# Designing a nanobody against a Bacteroidota CoA-binding domain

The target is a CoA-binding domain-containing protein from Bacteroidota.

Target sequence: MKRTLIIGASVNPSRYANIAANKLVAFGHQILLLGLKKGTLLGETIQTEKVNWENVDTVTLYINPTRQPEYYDYIISLNPKRVIFNPGTENAEFQSILLSKNIIPVEACTLVMLVTGQY

Starting nanobody, numbered sequentially rather than by an antibody scheme: QVQLQQSGGGLVQAGGSLRLSCAASGRLSDDSFVGWFRQAPGKEREFVGGILNAGGRITYADSVRGRFTISRDDAKATVYLQMNSLKPEDTAVYYCATPDLRRLLPPDKQFDIWGQGTQVTVSS

Computed backbone of the complex, before any changes:
């Protein structure tokens, strides 16, 4: 079980972040949700403010690279084991920063990692 | 519905190489993933490696990392599994498969479109 923060969370079922939230729970993982619009998904609240969560194993990014800089310090402060860069979210600058903080950057698709047993 | 047609395979000596092909009958969506699996006699089917259509990201199982490579030919809608440095324990029926990543399915049923299977036999 890997306690996972989804950044870019949405209640819109057509969004990959929403599908990822559903699969994460189906595969037995706890989810934490941060997004632009408040809402409820799988019994969890989508926060619009940066909550100081504890024991975050994984952060999975569903926000484009141009929106990521405002989250650098926040994500580092959570001290996750890894950060997943889903397709379209790749960011060499942030990946370099994460490596310097002993946080593993992973260029992968969260959905693929789940269905292949690589999560 | 997309159908997957496999080709390649056969008998090879240990240390040899084979290339398997998995051709899709139609256009794959950007969110499709083509995975390779194998099943040896009396064993459960296991993941080998695969490629995400959008961006071309490739994933390998640890047991084959460094020996097998995956590539694709977008014009032919075909994914290839190049198997090098083959060992007798690589002997199996190899399948390609694609999941509906957008559907919420039980974890053990995520892949619902399968190729017909290709025998690979590696002699000692």
């Amino acid at each position: 079980m890997k306690r996972t923060l989804i950044i870019g969370a949405s209640v819109n079922p057509s969004r990959y972040a929403n599908i990822a939230a559903n699969k994460l729970v189906a595969f037995g993982h706890q989810i934490l949700l941060l997004g632009l619009k408040k809402g409820t998904l799988l019994g969890e609240t989508i926060q619009t403010e940066k909550v100081n969560w504890e024991n975050v194993d994984t952060v999975t990014l569903y926000i484009n690279p141009t929106r990521q800089p405002e989250y650098y310090d926040y994500i580092i402060s959570l001290n996750p084991k890894r950060v997943i860069f889903n397709p379209g979210t790749e960011n060499a600058e942030f990946q370099s920063i994460l490596l310097s903080k002993n946080i593993i950057p992973v260029e992968a698709c969260t959905l693929v990692m789940l269905v292949t047993g690589q999560y | 519905q997309v159908q997957l047609q496999q080709s390649g395979g056969g008998l090879v000596q240990a240390g040899g190489s084979l290339r398997l092909s998995c051709a899709a009958s139609g256009r794959l969506s950007d969110d499709s993933f083509v995975g390779w699996f194998r099943q040896a006699p009396g064993k459960e089917r296991e993941f080998v490696g695969g490629i995400l259509n959008a961006g071309g990201r490739i994933t390998y199982a640890d047991s084959v990392r460094g020996r097998f490579t995956i590539s694709r030919d977008d014009a032919k809608a075909t994914v290839y599994l190049q198997m090098n440095s083959l060992k007798p324990e690589d002997t199996a029926v190899y399948y390609c498969a694609t999941p509906d990543l957008r559907r919420l399915l039980p974890p053990d049923k995520q892949f619902d479109i399968w190729g017909q299977g290709t025998q690979v036999t590696v002699s000692s």

All structures and binding outcomes here are predictions from modeled complexes, not measurements.

## CDR2 and its neighboring loops

Trial 1 makes R57D+F111N in the starting design, the first incumbent. Binder R57, in CDR2, hydrogen-bonds to the backbone of target F85 and A108, lies against P87, E107 and A108, and forms a salt bridge with E90. Binder F111, in CDR3, rests on target V115. The pair is predicted to be deleterious and is dropped. Neither new residue keeps a lasting contact, and CDR3 loosens elsewhere. An aspartate near two target glutamates and the loss of a hydrophobic ring are both plausible causes.

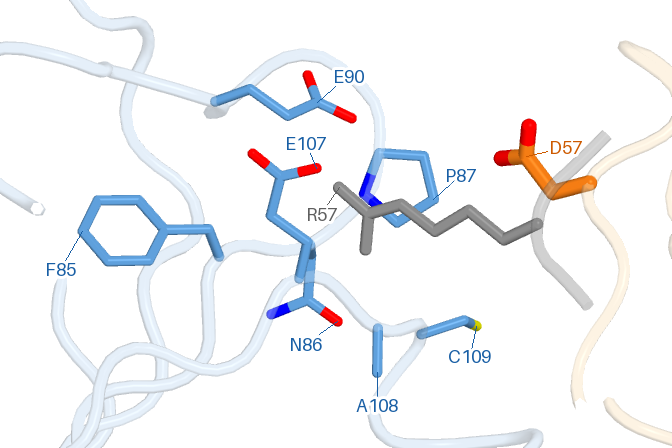
R57D near target P87, E90, E107 and A108, with the old side chain gray, the new one orange and target residues blue. Here and below, any dashes link polar atoms that lie close in one sampled model; only those that persist from model to model count as bonds in the text.

Trial 2 tests L52A, at a CDR2 leucine that only grazes target P87, C109 and V112. The variant is a poorer predicted binder, and the incumbent stays. Its placement on the target is uncertain, so the leucine may fill space or support the loop more than its light contacts suggest.

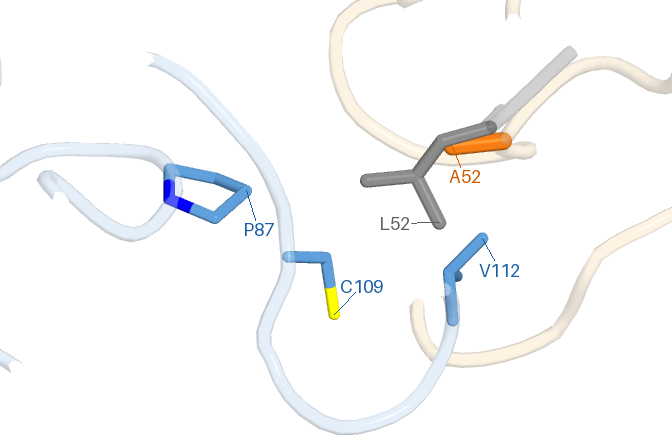
L52A beside target P87, C109 and V112.

Trial 3 combines D31Y+D100Y. Binder D31, in CDR1, lies against target Y16 and hydrogen-bonds to it, while D100, in CDR3, brushes target K23. The combination is predicted to be strongly deleterious and is discarded. No reliable binding mode emerges, and the effects of the two bulky rings cannot be separated.

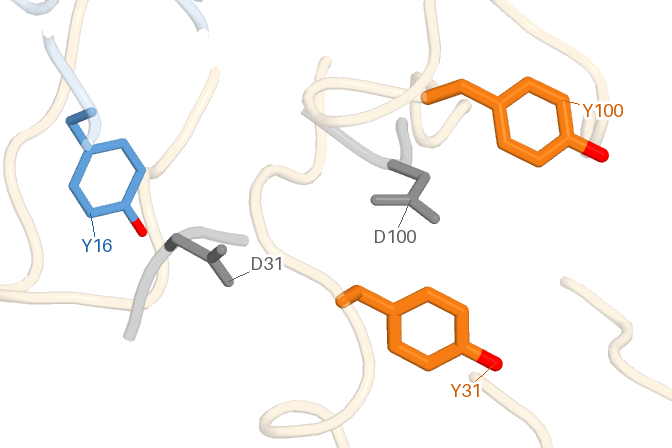
D31Y+D100Y, shown with target Y16.

Trial 4 introduces R57Q+R103L, replacing the arginine that pairs with target E90 and a CDR3 arginine whose backbone bonds to target K23. The predicted effect is neutral, so the incumbent stands. Binder Q57 touches target P87 and A108 and bonds to the C109 backbone, while L103 keeps the K23 bond, which needs no particular side chain. The salt bridge therefore appears dispensable.

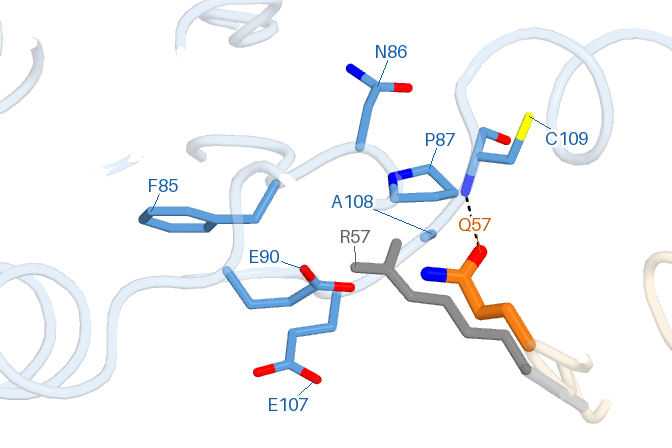
R57Q among target P87, E90, E107, A108 and C109.

## The target's helical surface

In trial 5, P107F+F111M alters CDR3 residues that rest on target F27 and V115, respectively. The result is far inferior by the score and is set aside. The model cannot place this variant with confidence. Proline may hold the loop in shape, and flexible methionine may replace a flat ring poorly, but neither change is tested alone.

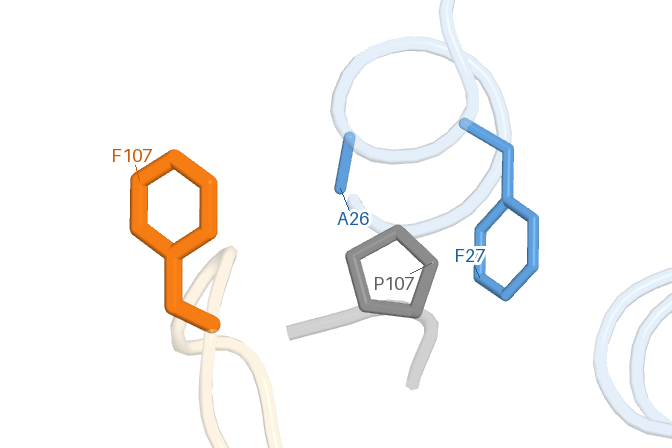
P107F near target A26 and F27, with the variant overlaid on the earlier design's pose.

Trial 6 makes F33I+R102K. Binder F33, in CDR1, covers target V112 and T116; R102, in CDR3, lies along target I19 and bonds to the S14 backbone. This pair is predicted to be very harmful and is not kept. Its docking is uncertain. Although the substitutions preserve hydrophobicity and charge, the shape of the ring or the guanidinium group may matter.

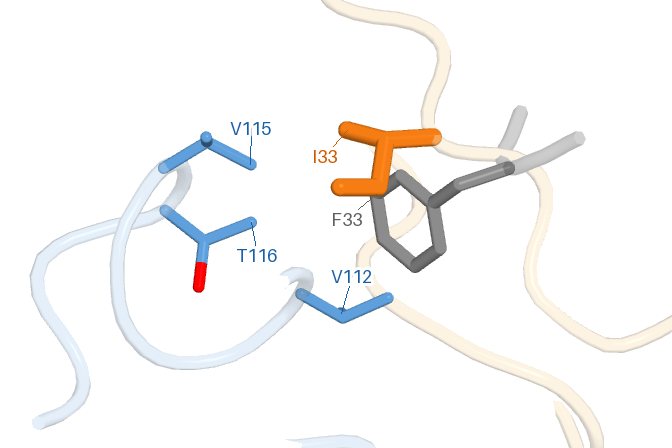
F33I beside target V112, V115 and T116.

Trial 7 tests L52Y+L101K. Binder L52 makes only glancing contacts, whereas L101, in CDR3, nestles against target L111, V112 and V115 and bonds to K23 through its backbone. A much poorer predicted binder results, leaving the incumbent in place. No dependable complex is found. Lysine would bring charge into a hydrophobic patch, although crowding by tyrosine could also contribute.

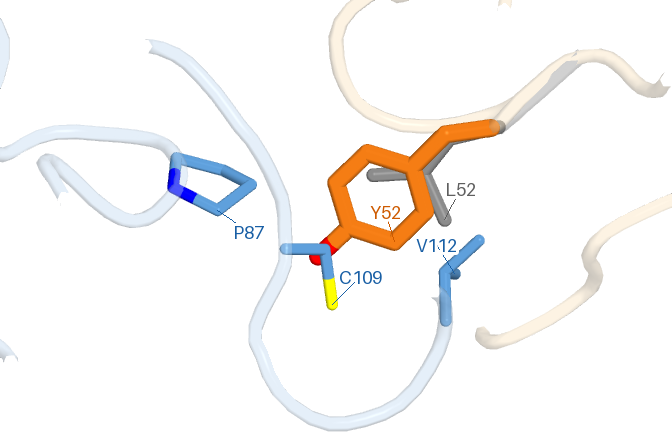
L52Y near target P87, C109 and V112, with the variant superimposed on the earlier design's pose.

Trial 8 makes D100T alone, at the binder aspartate that skims target K23. The substitution is predicted to be strongly deleterious and is rejected. The binding mode again becomes uncertain. So faint a contact does not explain the loss; aspartate may shape CDR3 or complement nearby positive charge, which would also fit trial 3.

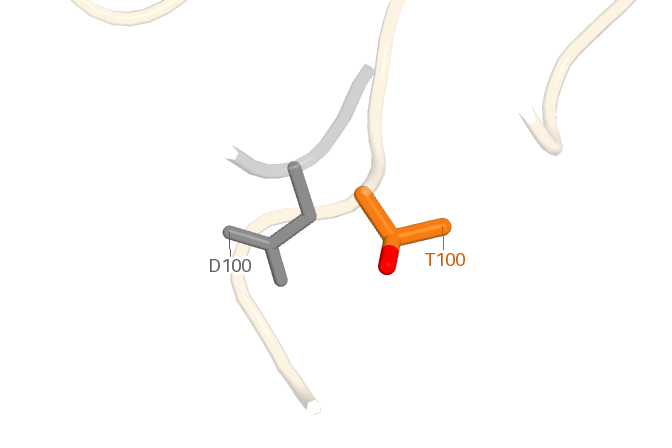
D100T overlaid on the earlier design's pose, with no target residue close enough to draw.

## The CDR2 face and the base of CDR3

Trial 9 combines R57Y+L104N. Binder R57 holds its polar network around target E90 and A108, and L104, in CDR3, leans on target N22 and K23. The pair is predicted to be highly beneficial and becomes the incumbent. Binder Y57 lies across target A108, C109 and V112, while N104 touches only N22. Binder T59 gains a hydrogen bond to target Q118, and L101 loses contact with V112. An aromatic ring plausibly suits this nonpolar surface, though the gain belongs to both substitutions together.

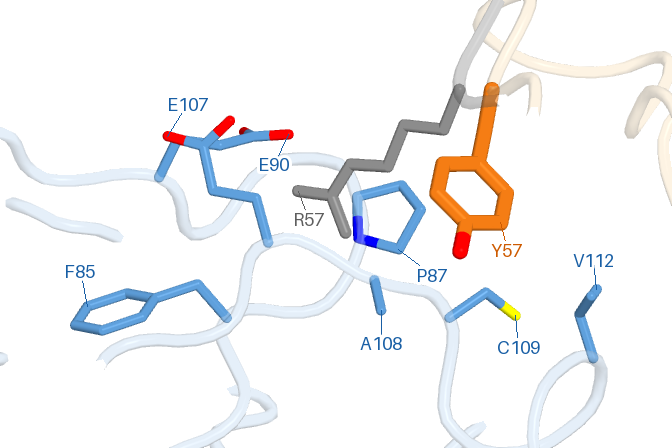
R57Y with target E90, E107, A108, C109 and V112.

Trial 10 tests D112T, at a binder CDR3 position with no persistent target contact. The variant is a better predicted binder and is carried forward. Threonine also stays clear of the target, and binder N104 loses its contact with target N22. The contacts do not explain the gain; loop conformation or overall charge might.

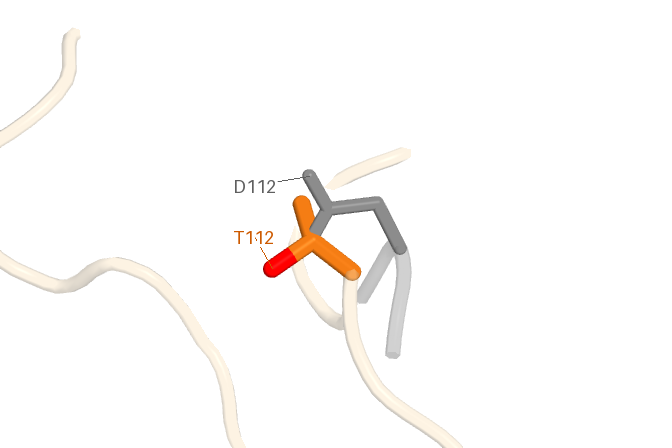
D112T, with no target residue near enough to be shown.

Trial 11 makes G56S+Y57S in CDR2. The glycine has no regular partner, while the tyrosine covers target A108, C109 and V112. The change is predicted to be harmful, and the incumbent remains. Neither serine engages the target, and the bond from binder T59 to target Q118 disappears. As in trial 1, a short side chain at 57 probably leaves this surface uncovered, though replacing glycine may also strain the loop.

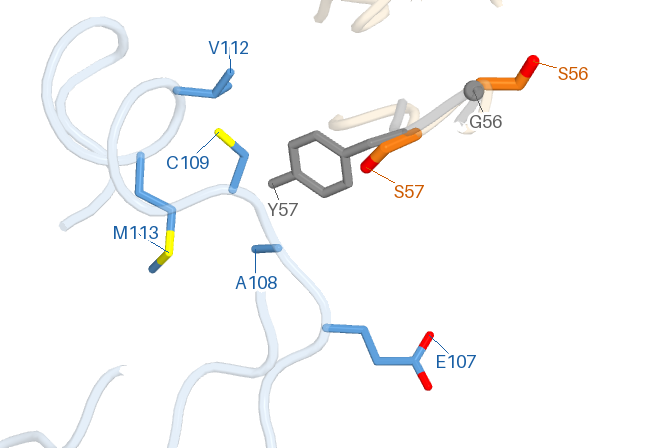
G56S+Y57S near target A108, C109 and V112.

Trial 12 introduces G55F+F111Y. Binder G55, in CDR2, makes no lasting contact, and F111 rests on target V115. Predicted to be harmless but no better, the pair is not adopted. Binder F55 reaches target P87, and Y111 keeps the V115 contact while bonding to its backbone. Binder L52 also meets target V112, and the backbone of framework Y60 bonds to target Q118. Added contacts evidently need not improve a design.

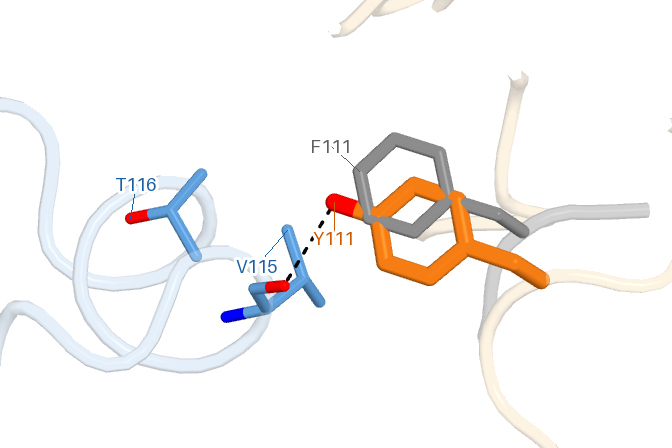
F111Y beside target V115 and T116.

Trial 13 tests T59S, at the CDR2 threonine that bonds to target Q118. By the score the variant is inferior, and threonine is retained. Serine keeps the hydrogen bond, so the loss presumably reflects the missing methyl group, which may fill space or orient the hydroxyl.

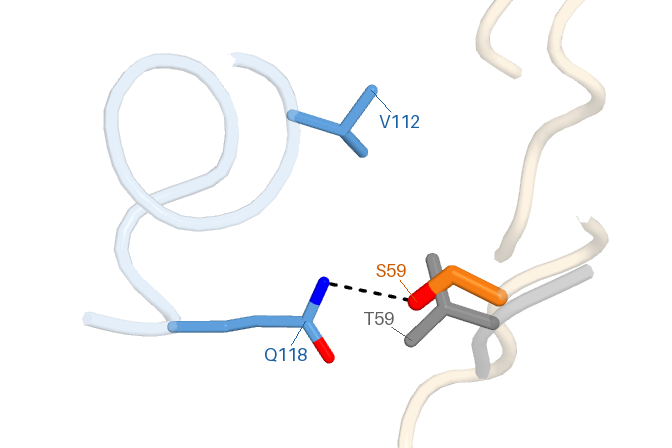
T59S with target V112 and Q118.

## CDR3 and the CDR1 edge

Trial 14 combines P99A+R103L in CDR3. Binder P99 grazes target V115, and the R103 backbone bonds to target K23. The pair is predicted to be helpful and becomes the incumbent. Binder A99 makes no persistent contact, and L103 preserves the K23 bond. Binder Y60 gains a backbone bond to target Q118, while L52 leaves C109. Removing proline may let the loop settle differently, but neither substitution is isolated.

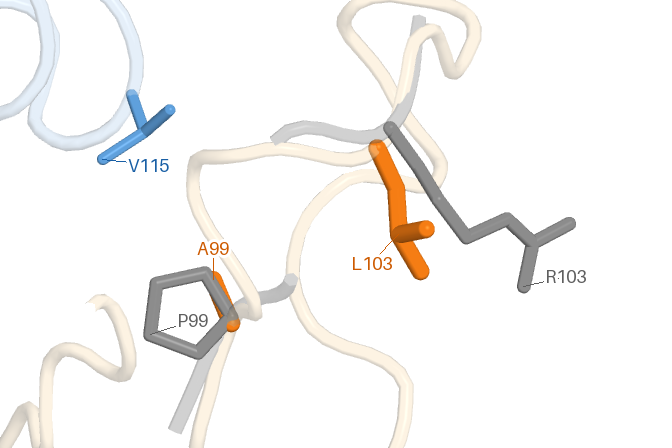
P99A+R103L, shown with target V115.

Trial 15 makes D31S, at the binder aspartate that touches and bonds to target Y16. The substitution is predicted to be neutral and is not carried forward. Serine only brushes Y16, suggesting that this hydrogen bond contributes little.

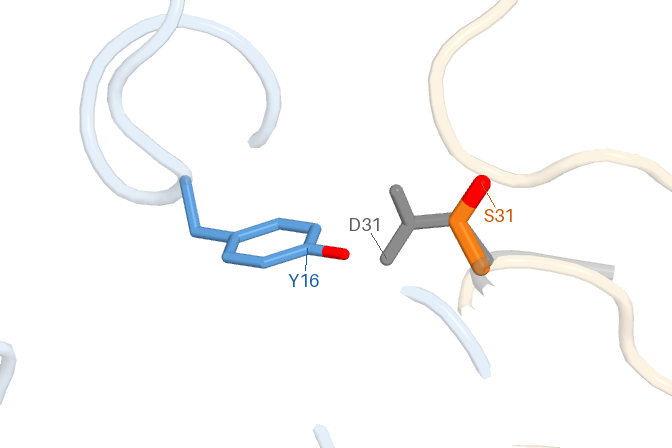
D31S beside target Y16.

Trial 16 tests L101F+L105R in CDR3. Binder L101 contacts target L111 and V115 and bonds to K23 through its backbone; L105 skims target A26. The variant is a poorer predicted binder, so the incumbent holds. Binder F101 touches target K23, L111, V112 and V115 but loses the backbone bond, and R105 has no stable partner. Binder Y57 reaches target P87, while Y60 loses its bond to Q118. The larger ring may displace the loop, though the arginine could share responsibility.

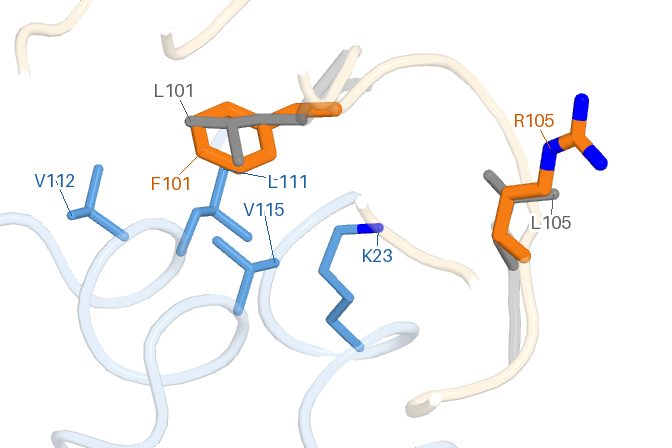
L101F+L105R with target K23, L111, V112 and V115.

## What the target wants

The best design, from trial 14, carries R57Y+P99A+R103L+L104N+D112T. It is a far better predicted binder than the start, with a confidently modeled interface.

Final sequence: QVQLQQSGGGLVQAGGSLRLSCAASGRLSDDSFVGWFRQAPGKEREFVGGILNAGGYITYADSVRGRFTISRDDAKATVYLQMNSLKPEDTAVYYCATADLRLNLPPDKQFTIWGQGTQVTVSS

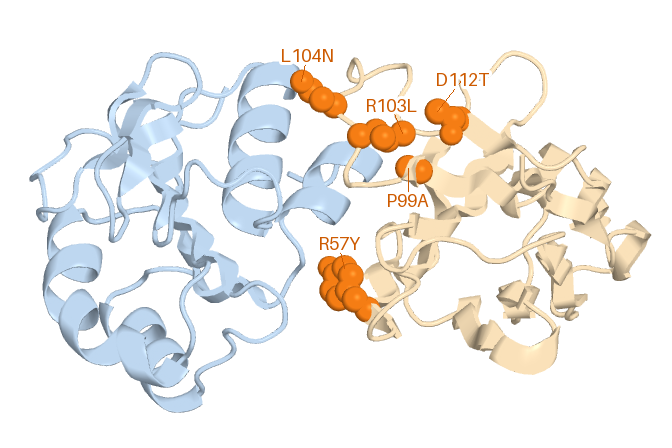
The final complex, with the target pale blue, the binder pale orange and side chains that differ from the start as orange spheres.

The predictions favor hydrophobic coverage of the target's 108–116 region: binder Y57 over A108, C109 and V112, F33 over V112 and T116, framework F47 against T116 and Q118, L101 against L111 and V115, and an aromatic residue at 111 against V115. Binder P107 and Q110 cover target F27.

Polar contacts complete the modeled interface. Target K23 bonds to binder Q110 and the backbones of 101 and 103, the target S14 backbone to R102, and target Q118 to T59 and the Y60 backbone.

Single substitutions favor binder L52, T59, D100 and T112, although several of these scarcely meet the target, and position 31 tolerates serine. Paired substitutions argue more tentatively against short polar residues at 57, charge or extra bulk at 101, and replacing F33, R102 or P107.